# Side-chain chemistry at a nanobody interface with gluconate 2-dehydrogenase subunit 3

A surface that places hydrophobic side chains beside acidic ones poses a chemical problem: a binder must cover the former without stripping water from the latter and leaving them unpartnered. The largely helical site examined here, on bacterial gluconate 2-dehydrogenase subunit 3, was such a surface.

Target sequence: MRTVDRSNVALSAEDLDVLAGVLDTLIPPSDDGRFPGAGALGCARQVAENCGRVPGLLELLRSGLRELNHSSVARRGEPFHCLPPDAREQLLAEQSFVFPLVIQAYIAYYQHPAVLEALGLEPRPPHPLGYRMSDPGKEPAPNA

Starting nanobody: EVQLVESGGGLVQAGGSLRLSCVASGIPIRLLPLAWYRQPPGNERDWVATIFLKKIEYADSVKGRFTVSRDNAKNTLYLQMNSLEPEDTATYYCWDRVFDIWGQGTLVTVSS

Folding the sequences together gives this model.
Amino acid sequence: MRTVDRSNVALSAEDLDVLAGVLDTLIPPSDDGRFPGAGALGCARQVAENCGRVPGLLELLRSGLRELNHSSVARRGEPFHCLPPDAREQLLAEQSFVFPLVIQAYIAYYQHPAVLEALGLEPRPPHPLGYRMSDPGKEPAPNA
Amino acid sequence: EVQLVESGGGLVQAGGSLRLSCVASGIPIRLLPLAWYRQPPGNERDWVATIFLKKIEYADSVKGRFTVSRDNAKNTLYLQMNSLEPEDTATYYCWDRVFDIWGQGTLVTVSS
């Protein structure tokens, strides 16, 4: 079931920059430097596309990003994506629009070829022999 | 896929302390907006506390006595309960807001 609401929603370049800041806050770079943050990895465009496929979610995202950024400028003097990580976490924790976004962020990040490669998993679809646990890092995922 | 399992409940005297654990599997716990709820015998579930990122909120009835914390390396949410009162007797649940998953609960009994 589709709704016409999706057809009228678009994210501006600034909306995408704010979204990248949100994604870096949800999935920050790892302490050891092996895993980049989701925003730095470039997941914002894929997340926006995925949200466009869920009824009402892209409009919720656009409205939330703009309200968040307005609050950031009003309270901190800077756009959200320009804030230091601690300030971004404080502001984002107040925002319920992000809850449905968590799933989309997780999917986009943990399916990204660079993240799969860093985890020691094959970056391509499973081959005919099935899923292999044979890689030397048959280990737990870093966070899963 | 996502599962939550509580533990640490038991019988304790009024004024005592307990620490509850909620172990998550299937997703890094740091991504989840999580809450503790409790269900007193014969009553509805009541909200106790919420944690998301750095924001932690508590119900007025437990402020100053209960503390929520998270250990990302163990994928575990904690509820430290101090100065327990008989009114704290309940089954305690953890809940994730994203997947709407509840744990099975752990019973806390506070005797006077």
């Amino acid at each position: 079931m589709r709704t016409v609401d999706r057809s009228n929603v678009a994210l501006s370049a600034e909306d995408l920059d704010v979204l990248a800041g949100v994604l870096d806050t949800l999935i920050p770079p790892s302490d050891d430097g092996r895993f980049p943050g989701a925003g730095a990895l470039g997941c914002a465009r894929q997340v926006a596309e995925n949200c466009g496929r869920v009824p009402g979610l892209l409009e919720l995202l656009r409205s939330g990003l703009r309200e968040l950024n307005h609050s950031s400028v009003a309270r901190r003097g800077e756009p959200f994506h320009c804030l230091p990580p601690d300030a971004r976490e404080q502001l984002l924790a107040e925002q319920s629009f992000v809850f449905p976004l968590v799933i989309q962020a997780y999917i986009a990040y943990y399916q990204h070829p660079a993240v799969l490669e860093a985890l020691g998993l094959e970056p391509r679809p499973p081959h005919p022999l099935g899923y292999r646990m044979s890689d030397p890092g048959k280990e737990p995922a870093p966070n899963a | 896929e996502v599962q939550l399992v509580e533990s640490g409940g038991g019988l304790v005297q009024a004024g005592g302390s307990l620490r509850l654990s909620c172990v998550a599997s299937g997703i890094p716990i740091r991504l989840l907006p999580l809450a503790w709820y409790r269900q007193p015998p014969g009553n509805e579930r009541d909200w106790v506390a919420t944690i998301f990122l750095k924001k932690i909120e508590y119900a007025d009835s437990v402020k100053g006595r209960f503390t929520v914390s998270r250990d990302n390396a163990k994928n575990t949410l904690y509820l430290q309960m101090n100065s327990l009162e008989p009114e704290d007797t309940a089954t305690y649940y953890c809940w994730d807001r994203v997947f709407d998953i509840w744990g099975q609960g752990t019973l806390v009994t506070v005797s006077s």

All structures and effects on binding were computed, and none was tested experimentally. Each mutant was made from, and compared with, the best design so far, called the reference. Numbering was sequential along each chain and followed no antibody scheme.

## P28H+F52M

In the starting nanobody, Pro28 of CDR1 lay against target Tyr106, and Phe52 of CDR2 against target Ala93, Val98 and Phe99. Replacing them with histidine and methionine was expected to reduce affinity. The mutant could not be placed reliably, and the loss of either nonpolar ring might have loosened the packing.

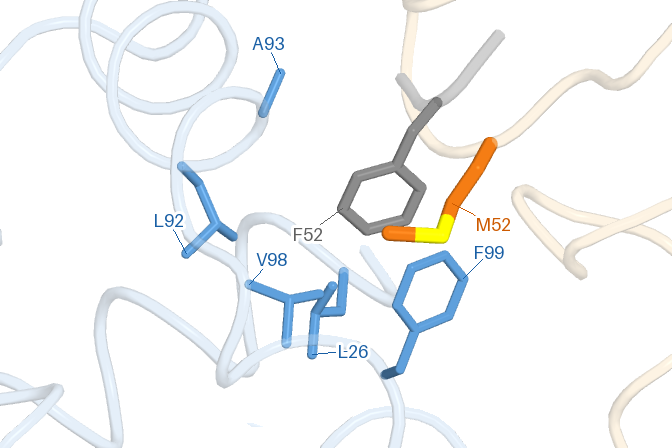
F52M near target Leu26, Leu92, Ala93, Val98 and Phe99, with the old side chain gray, the new one orange and target residues blue. Here and below, any dashes link polar atoms that lie close in one sampled model; the discussion ignores those that don't recur across predictions.

## F52L+K54Y

Leucine replaced binder Phe52 in the same hydrophobic patch, while tyrosine replaced Lys54, which had touched target Glu89 and formed a salt bridge with target Asp86. Expected affinity fell. No dependable pose emerged to separate the cost of losing the ring from that of losing the charge.

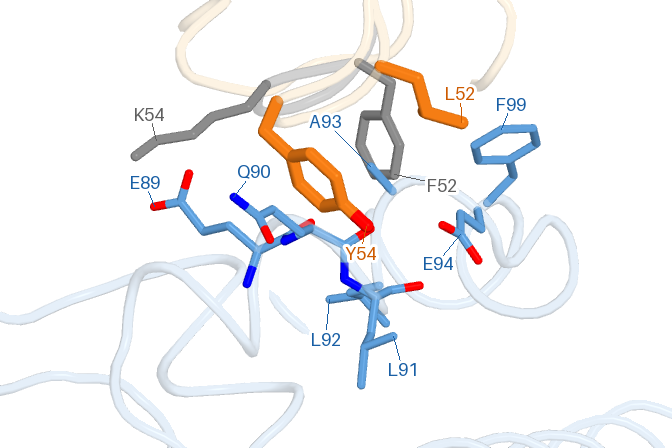
F52L+K54Y laid onto the reference pose, near target Glu89, Gln90, Ala93 and Phe99.

## L31I+F52L

Binder Leu31, which contacted target Leu26, Ile27 and Tyr106, became isoleucine alongside F52L. The pair was expected to reduce affinity sharply. Its contacts were unresolved, but branching nearer the backbone may have compounded the loss of aromatic packing.

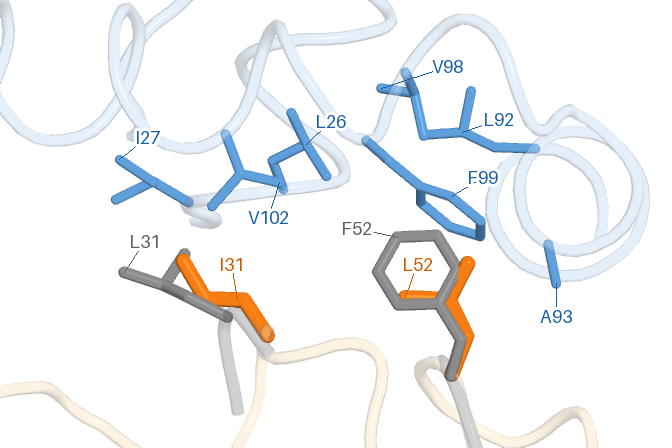
L31I+F52L laid onto the reference pose, near target Leu26, Ile27, Val98 and Phe99.

## P28E+F52Y

Glutamate replaced binder Pro28 beside target Tyr106, and a hydroxyl was added to the binder's Phe52 ring beside target Phe99. Lower affinity was predicted, with no trustworthy binding geometry. Both edits brought polar groups to nonpolar contacts, where shedding water was probably costly.

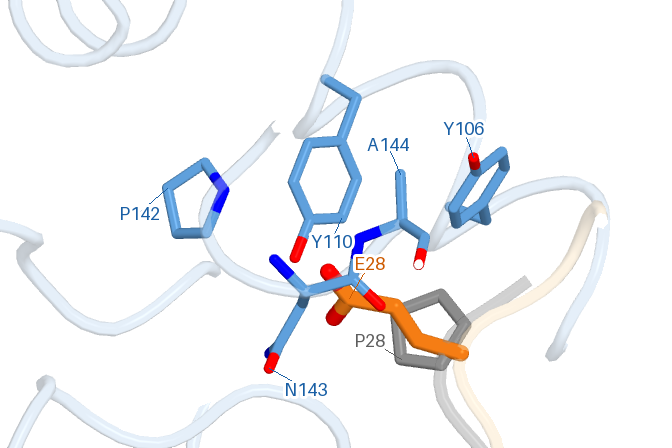
P28E laid onto the reference pose, near target Tyr106 and Tyr110.

## L53M+R97P

Binder Leu53 rested on target Leu92 and Ala93, and Arg97 of CDR3 on target Phe99. Changing them to methionine and proline was expected to reduce affinity greatly. The pose was uncertain; proline may have distorted CDR3, although its effect was not isolated.

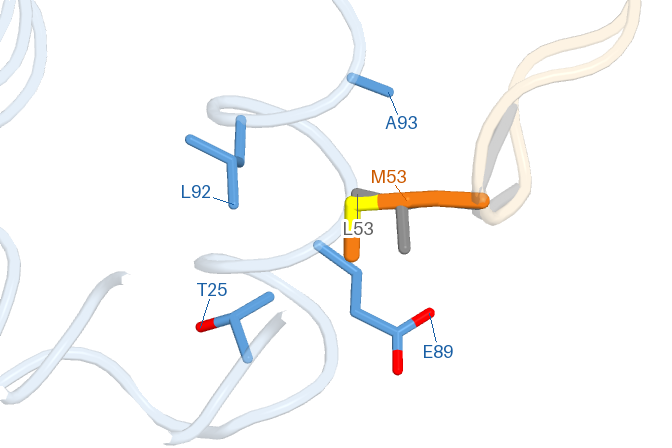
L53M laid onto the reference pose, near target Thr25, Glu89, Leu92 and Ala93.

## F52M+K55R

Binder Phe52 and Lys55, which both touched target Ala93, became methionine and arginine. A reduction in affinity was expected, and the new contacts could not be assigned. Like the earlier mutants lacking this phenylalanine, it may have missed the flat, nonpolar ring.

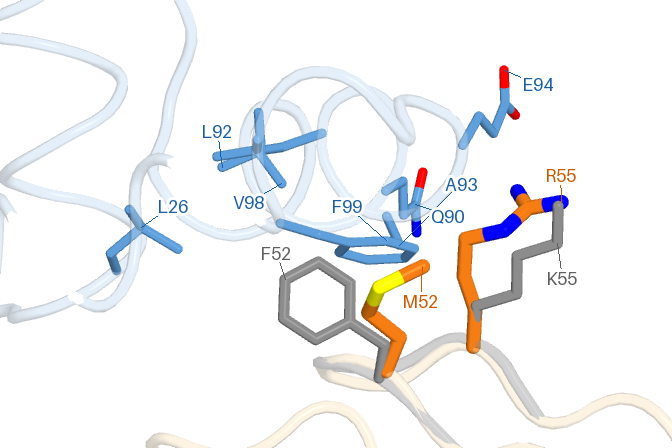
F52M+K55R laid onto the reference pose, near target Ala93, Glu94, Val98 and Phe99.

## K54N

Asparagine replaced binder Lys54, removing its salt bridge to target Asp86. This edit was expected to enhance affinity, and the mutant became the reference. Asn54 hydrogen-bonded to the backbone of target Asp86 and Gln90, bonded through its own backbone to target Glu89, and packed against Glu89 and Gln90. Binder Leu53 also gained contact with target Glu89. A short amide with several polar partners apparently suited this helix better than a long, flexible cation.

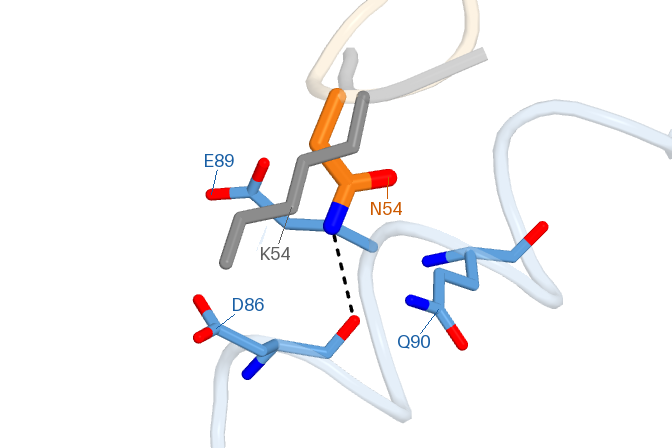
K54N near target Asp86, Glu89 and Gln90.

## L31G+N54S

Glycine replaced binder Leu31 against target Leu26, Ile27 and Tyr106, while serine replaced the hydrogen-bonding Asn54. Together they were expected to reduce affinity. Gly31 only grazed target Leu26, Val102 and Tyr106, as Ser54 did target Glu89, Gln90 and Ala93. In the shifted pose, binder Phe52 reached target Leu26, but binder Arg30 lost a hydrogen bond to the backbone of target Thr25. Both replacements were probably too small for their sites.

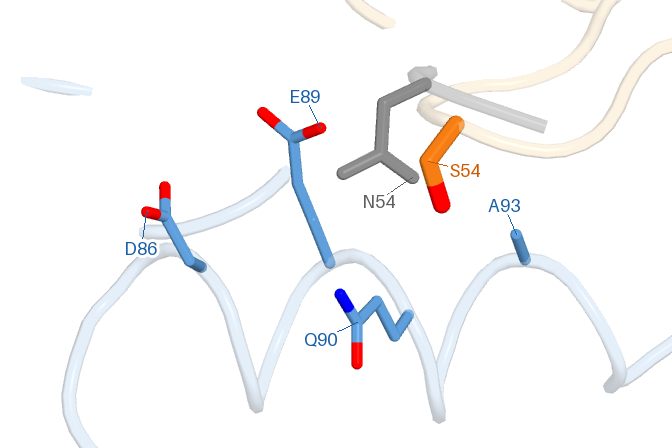
N54S near target Asp86, Glu89, Gln90 and Ala93.

## I27F+L31M

Binder Ile27 and Leu31, which both leaned on target Tyr106, became phenylalanine and methionine. Expected affinity rose, and both edits joined K54N in the reference. Each new side chain touched target Val102 as well as Tyr106, and Met31 retained target Ile27 but not Leu26. As the pose moved, binder Phe52 reached target Leu26 and binder Asn54 added hydrogen bonds to target Gln90, while binder Gly26 lost its backbone bond to target Tyr106. Broader helix coverage plausibly outweighed that loss, though neither edit could be credited alone.

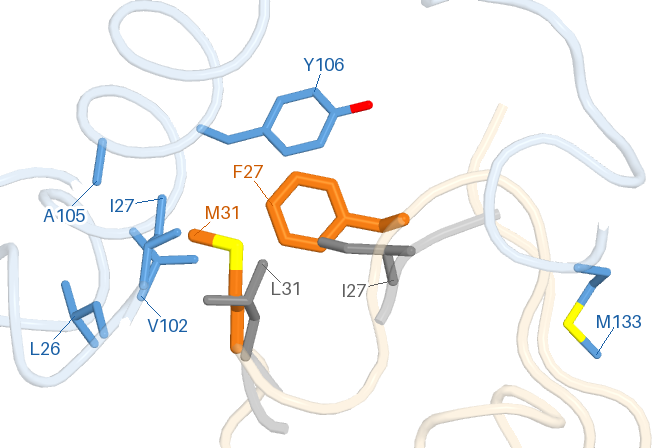
I27F+L31M near target Leu26, Ile27, Val102 and Tyr106.

## P33I

Binder Pro33, seated against target Phe99, became isoleucine. A large reduction in affinity was predicted. Ile33 still met that ring, but the nanobody shifted, parting its Phe27 from target Val102 and costing its Asn54 some hydrogen bonding to target Gln90. The bulkier side chain seemed to displace contacts elsewhere.

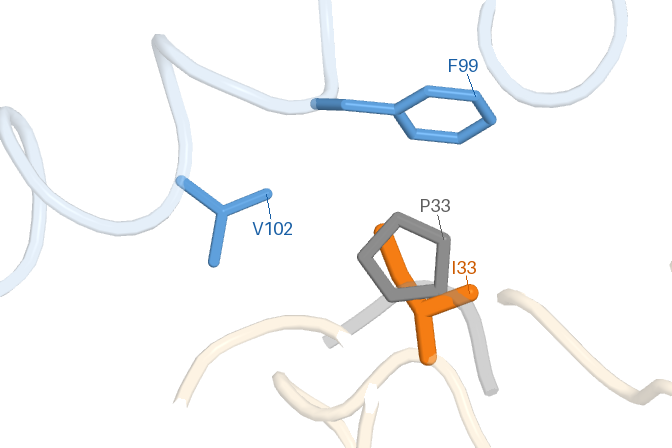
P33I near target Phe99 and Val102.

## P33A+K55R

Alanine replaced binder Pro33 beside target Phe99, and arginine replaced Lys55, which by now touched target Ala93 and formed a salt bridge with target Glu94. The combination was expected to enhance affinity and became the reference. Both positions kept their partners, and a shift separated binder Phe52 from target Leu26, so the contacts did not explain the gain. Alanine may have fitted more easily, or arginine may have paired better with the carboxylate.

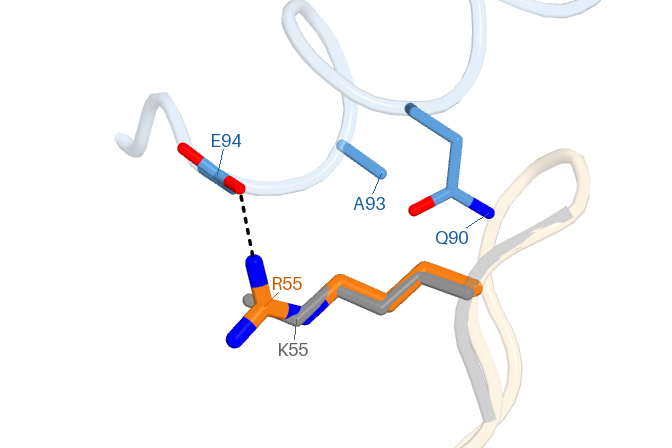
K55R near target Gln90, Ala93 and Glu94, with the previous binder laid onto the new pose.

## N54V+R97H

Binder Asn54, hydrogen-bonded to target Asp86, Glu89 and Gln90, became valine, and binder Arg97, on target Phe99, became histidine. Expected affinity dropped steeply. Val54 touched target Glu89 and Gln90 without hydrogen bonds, His97 found no lasting contact, and the shifted binder lost its Arg55 salt bridge to target Glu94. Valine's lack of a polar side chain probably contributed, as may the lost CDR3 packing.

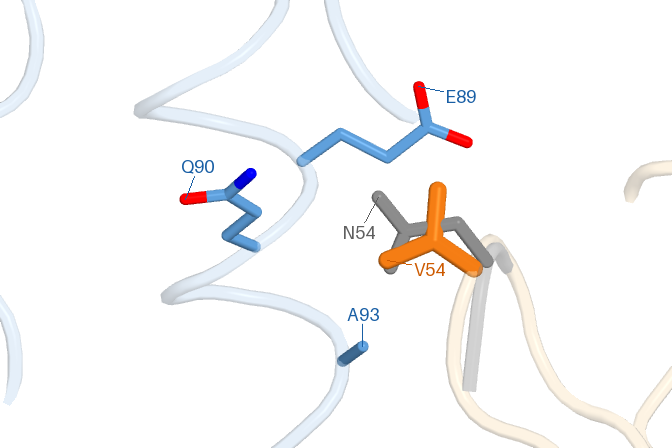
N54V near target Glu89, Gln90 and Ala93, with the reference laid onto the new pose.

## R97S+V98S

Serines replaced binder Arg97, on target Phe99, and binder Val98, on target Val102 and Ile103. This was expected to reduce affinity substantially. No reliable complex was obtained, but small polar side chains presumably covered this hydrophobic helix face poorly.

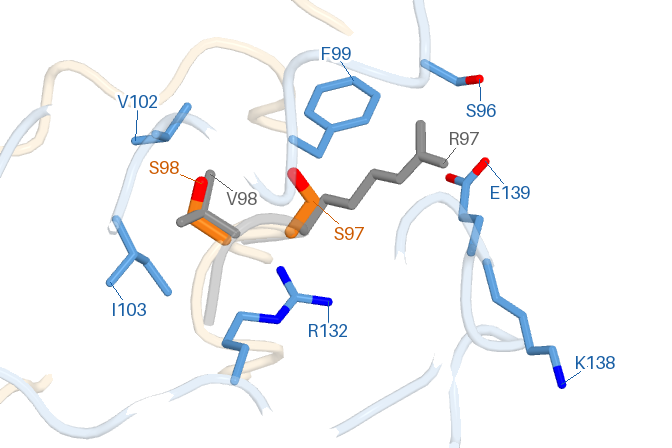
R97S+V98S laid onto the reference pose, near target Phe99, Val102 and Ile103.

## F52L+W95E

Binder Phe52, against target Ala93, Val98 and Phe99, became leucine, while binder Trp95, which had no persistent target contact, became glutamate. The prediction was for much lower affinity, with the pose unresolved. Besides the lost interface ring, a charge in place of tryptophan may have disturbed the nanobody's own loop packing.

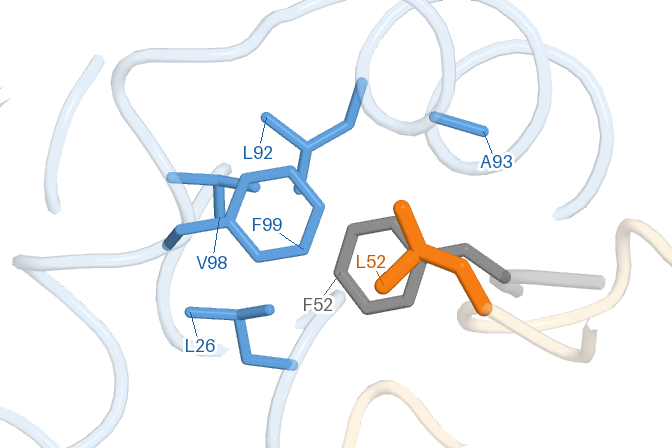
F52L near target Leu26, Leu92, Ala93, Val98 and Phe99.

## F27L+F52L

Leucines replaced binder Phe27, on target Val102 and Tyr106, and binder Phe52, in the patch around target Val98. These edits were expected to reduce affinity markedly. Although the new contacts were uncertain, the result suggested that hydrophobicity alone could not replace ring size and shape at one or both positions.

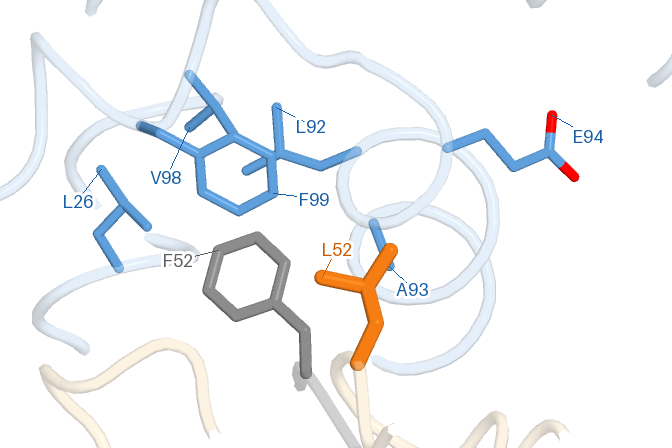
F52L laid onto the reference pose, near target Leu26, Ala93, Val98 and Phe99.

## R97H+V98W

Binder Arg97 and Val98, which together covered target Phe99, Val102 and Ile103, became histidine and tryptophan. A severe loss of affinity was expected, and no convincing pose was found. Histidine may have lacked arginine's reach, and tryptophan may have crowded the helix.

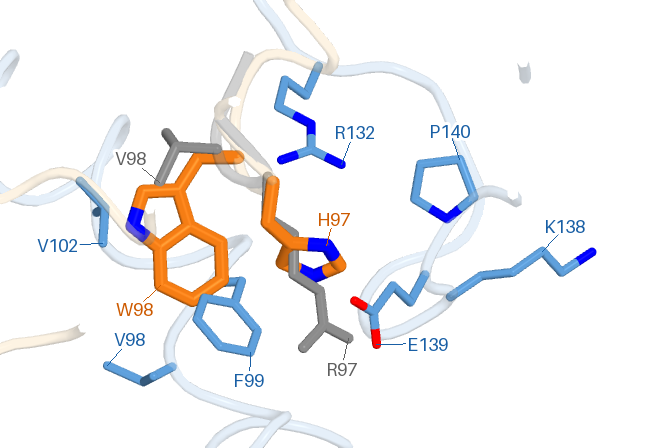
R97H+V98W laid onto the reference pose, near target Val98, Phe99 and Val102.

## R30G

Binder Arg30, which lay against target Pro28, became glycine. This edit alone was expected to reduce affinity greatly, and it left the binding geometry undefined. Lost side-chain packing, a more flexible CDR1, or both could have been responsible.

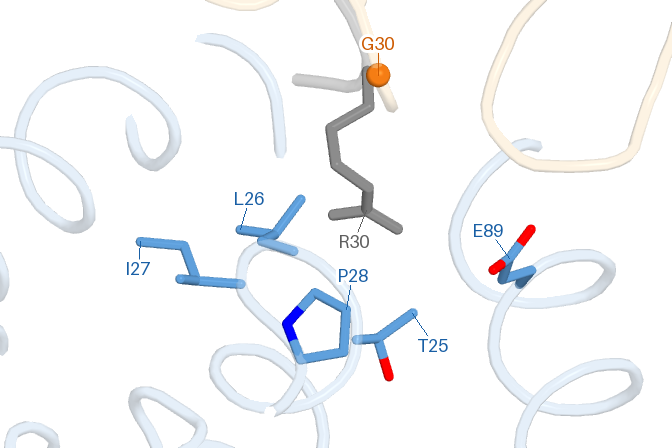
R30G laid onto the reference pose, near target Thr25, Pro28 and Glu89.

## The design carrying I27F+L31M+P33A+K54N+K55R

The last reference was the best design overall, and its edits were expected to enhance affinity greatly over the starting nanobody.

Final sequence: EVQLVESGGGLVQAGGSLRLSCVASGFPIRMLALAWYRQPPGNERDWVATIFLNRIEYADSVKGRFTVSRDNAKNTLYLQMNSLEPEDTATYYCWDRVFDIWGQGTLVTVSS

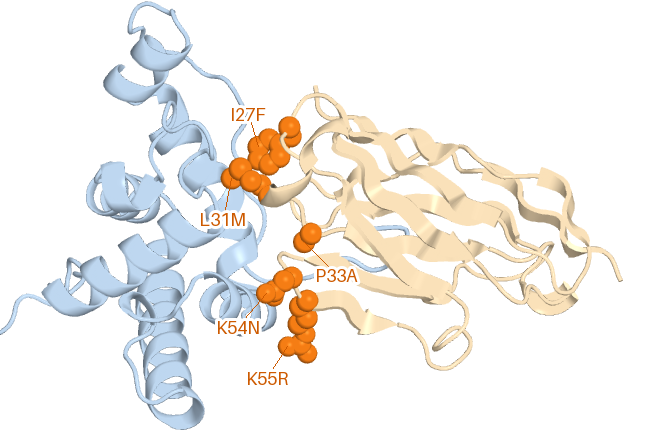
The final complex, with the target pale blue, the binder pale orange and side chains differing from the start as orange spheres.

The predictions favored broad hydrophobic coverage bordered by specific polar contacts. In CDR1, this meant aromatic Phe27 and flexible Met31 over target Val102 and Tyr106, retention of the binder's Pro28 and Arg30, and a small residue at binder position 33 against target Phe99. In CDR2, nonpolar Phe52 and Leu53 surrounded target Ala93, the Asn54 amide engaged the target backbone, and a cation at position 55 met target Glu94. In CDR3, the binder's long Arg97, compact Val98 and aromatic Phe99 covered the target helix from Phe99 to Ile103.

Single edits gave the clearest evidence, favoring asparagine at binder position 54 and disfavoring isoleucine at 33 and glycine at 30. The predictions also disfavored every mutant that replaced binder Pro28, Phe52, Arg97 or Val98, although each of those replacements came with a second edit.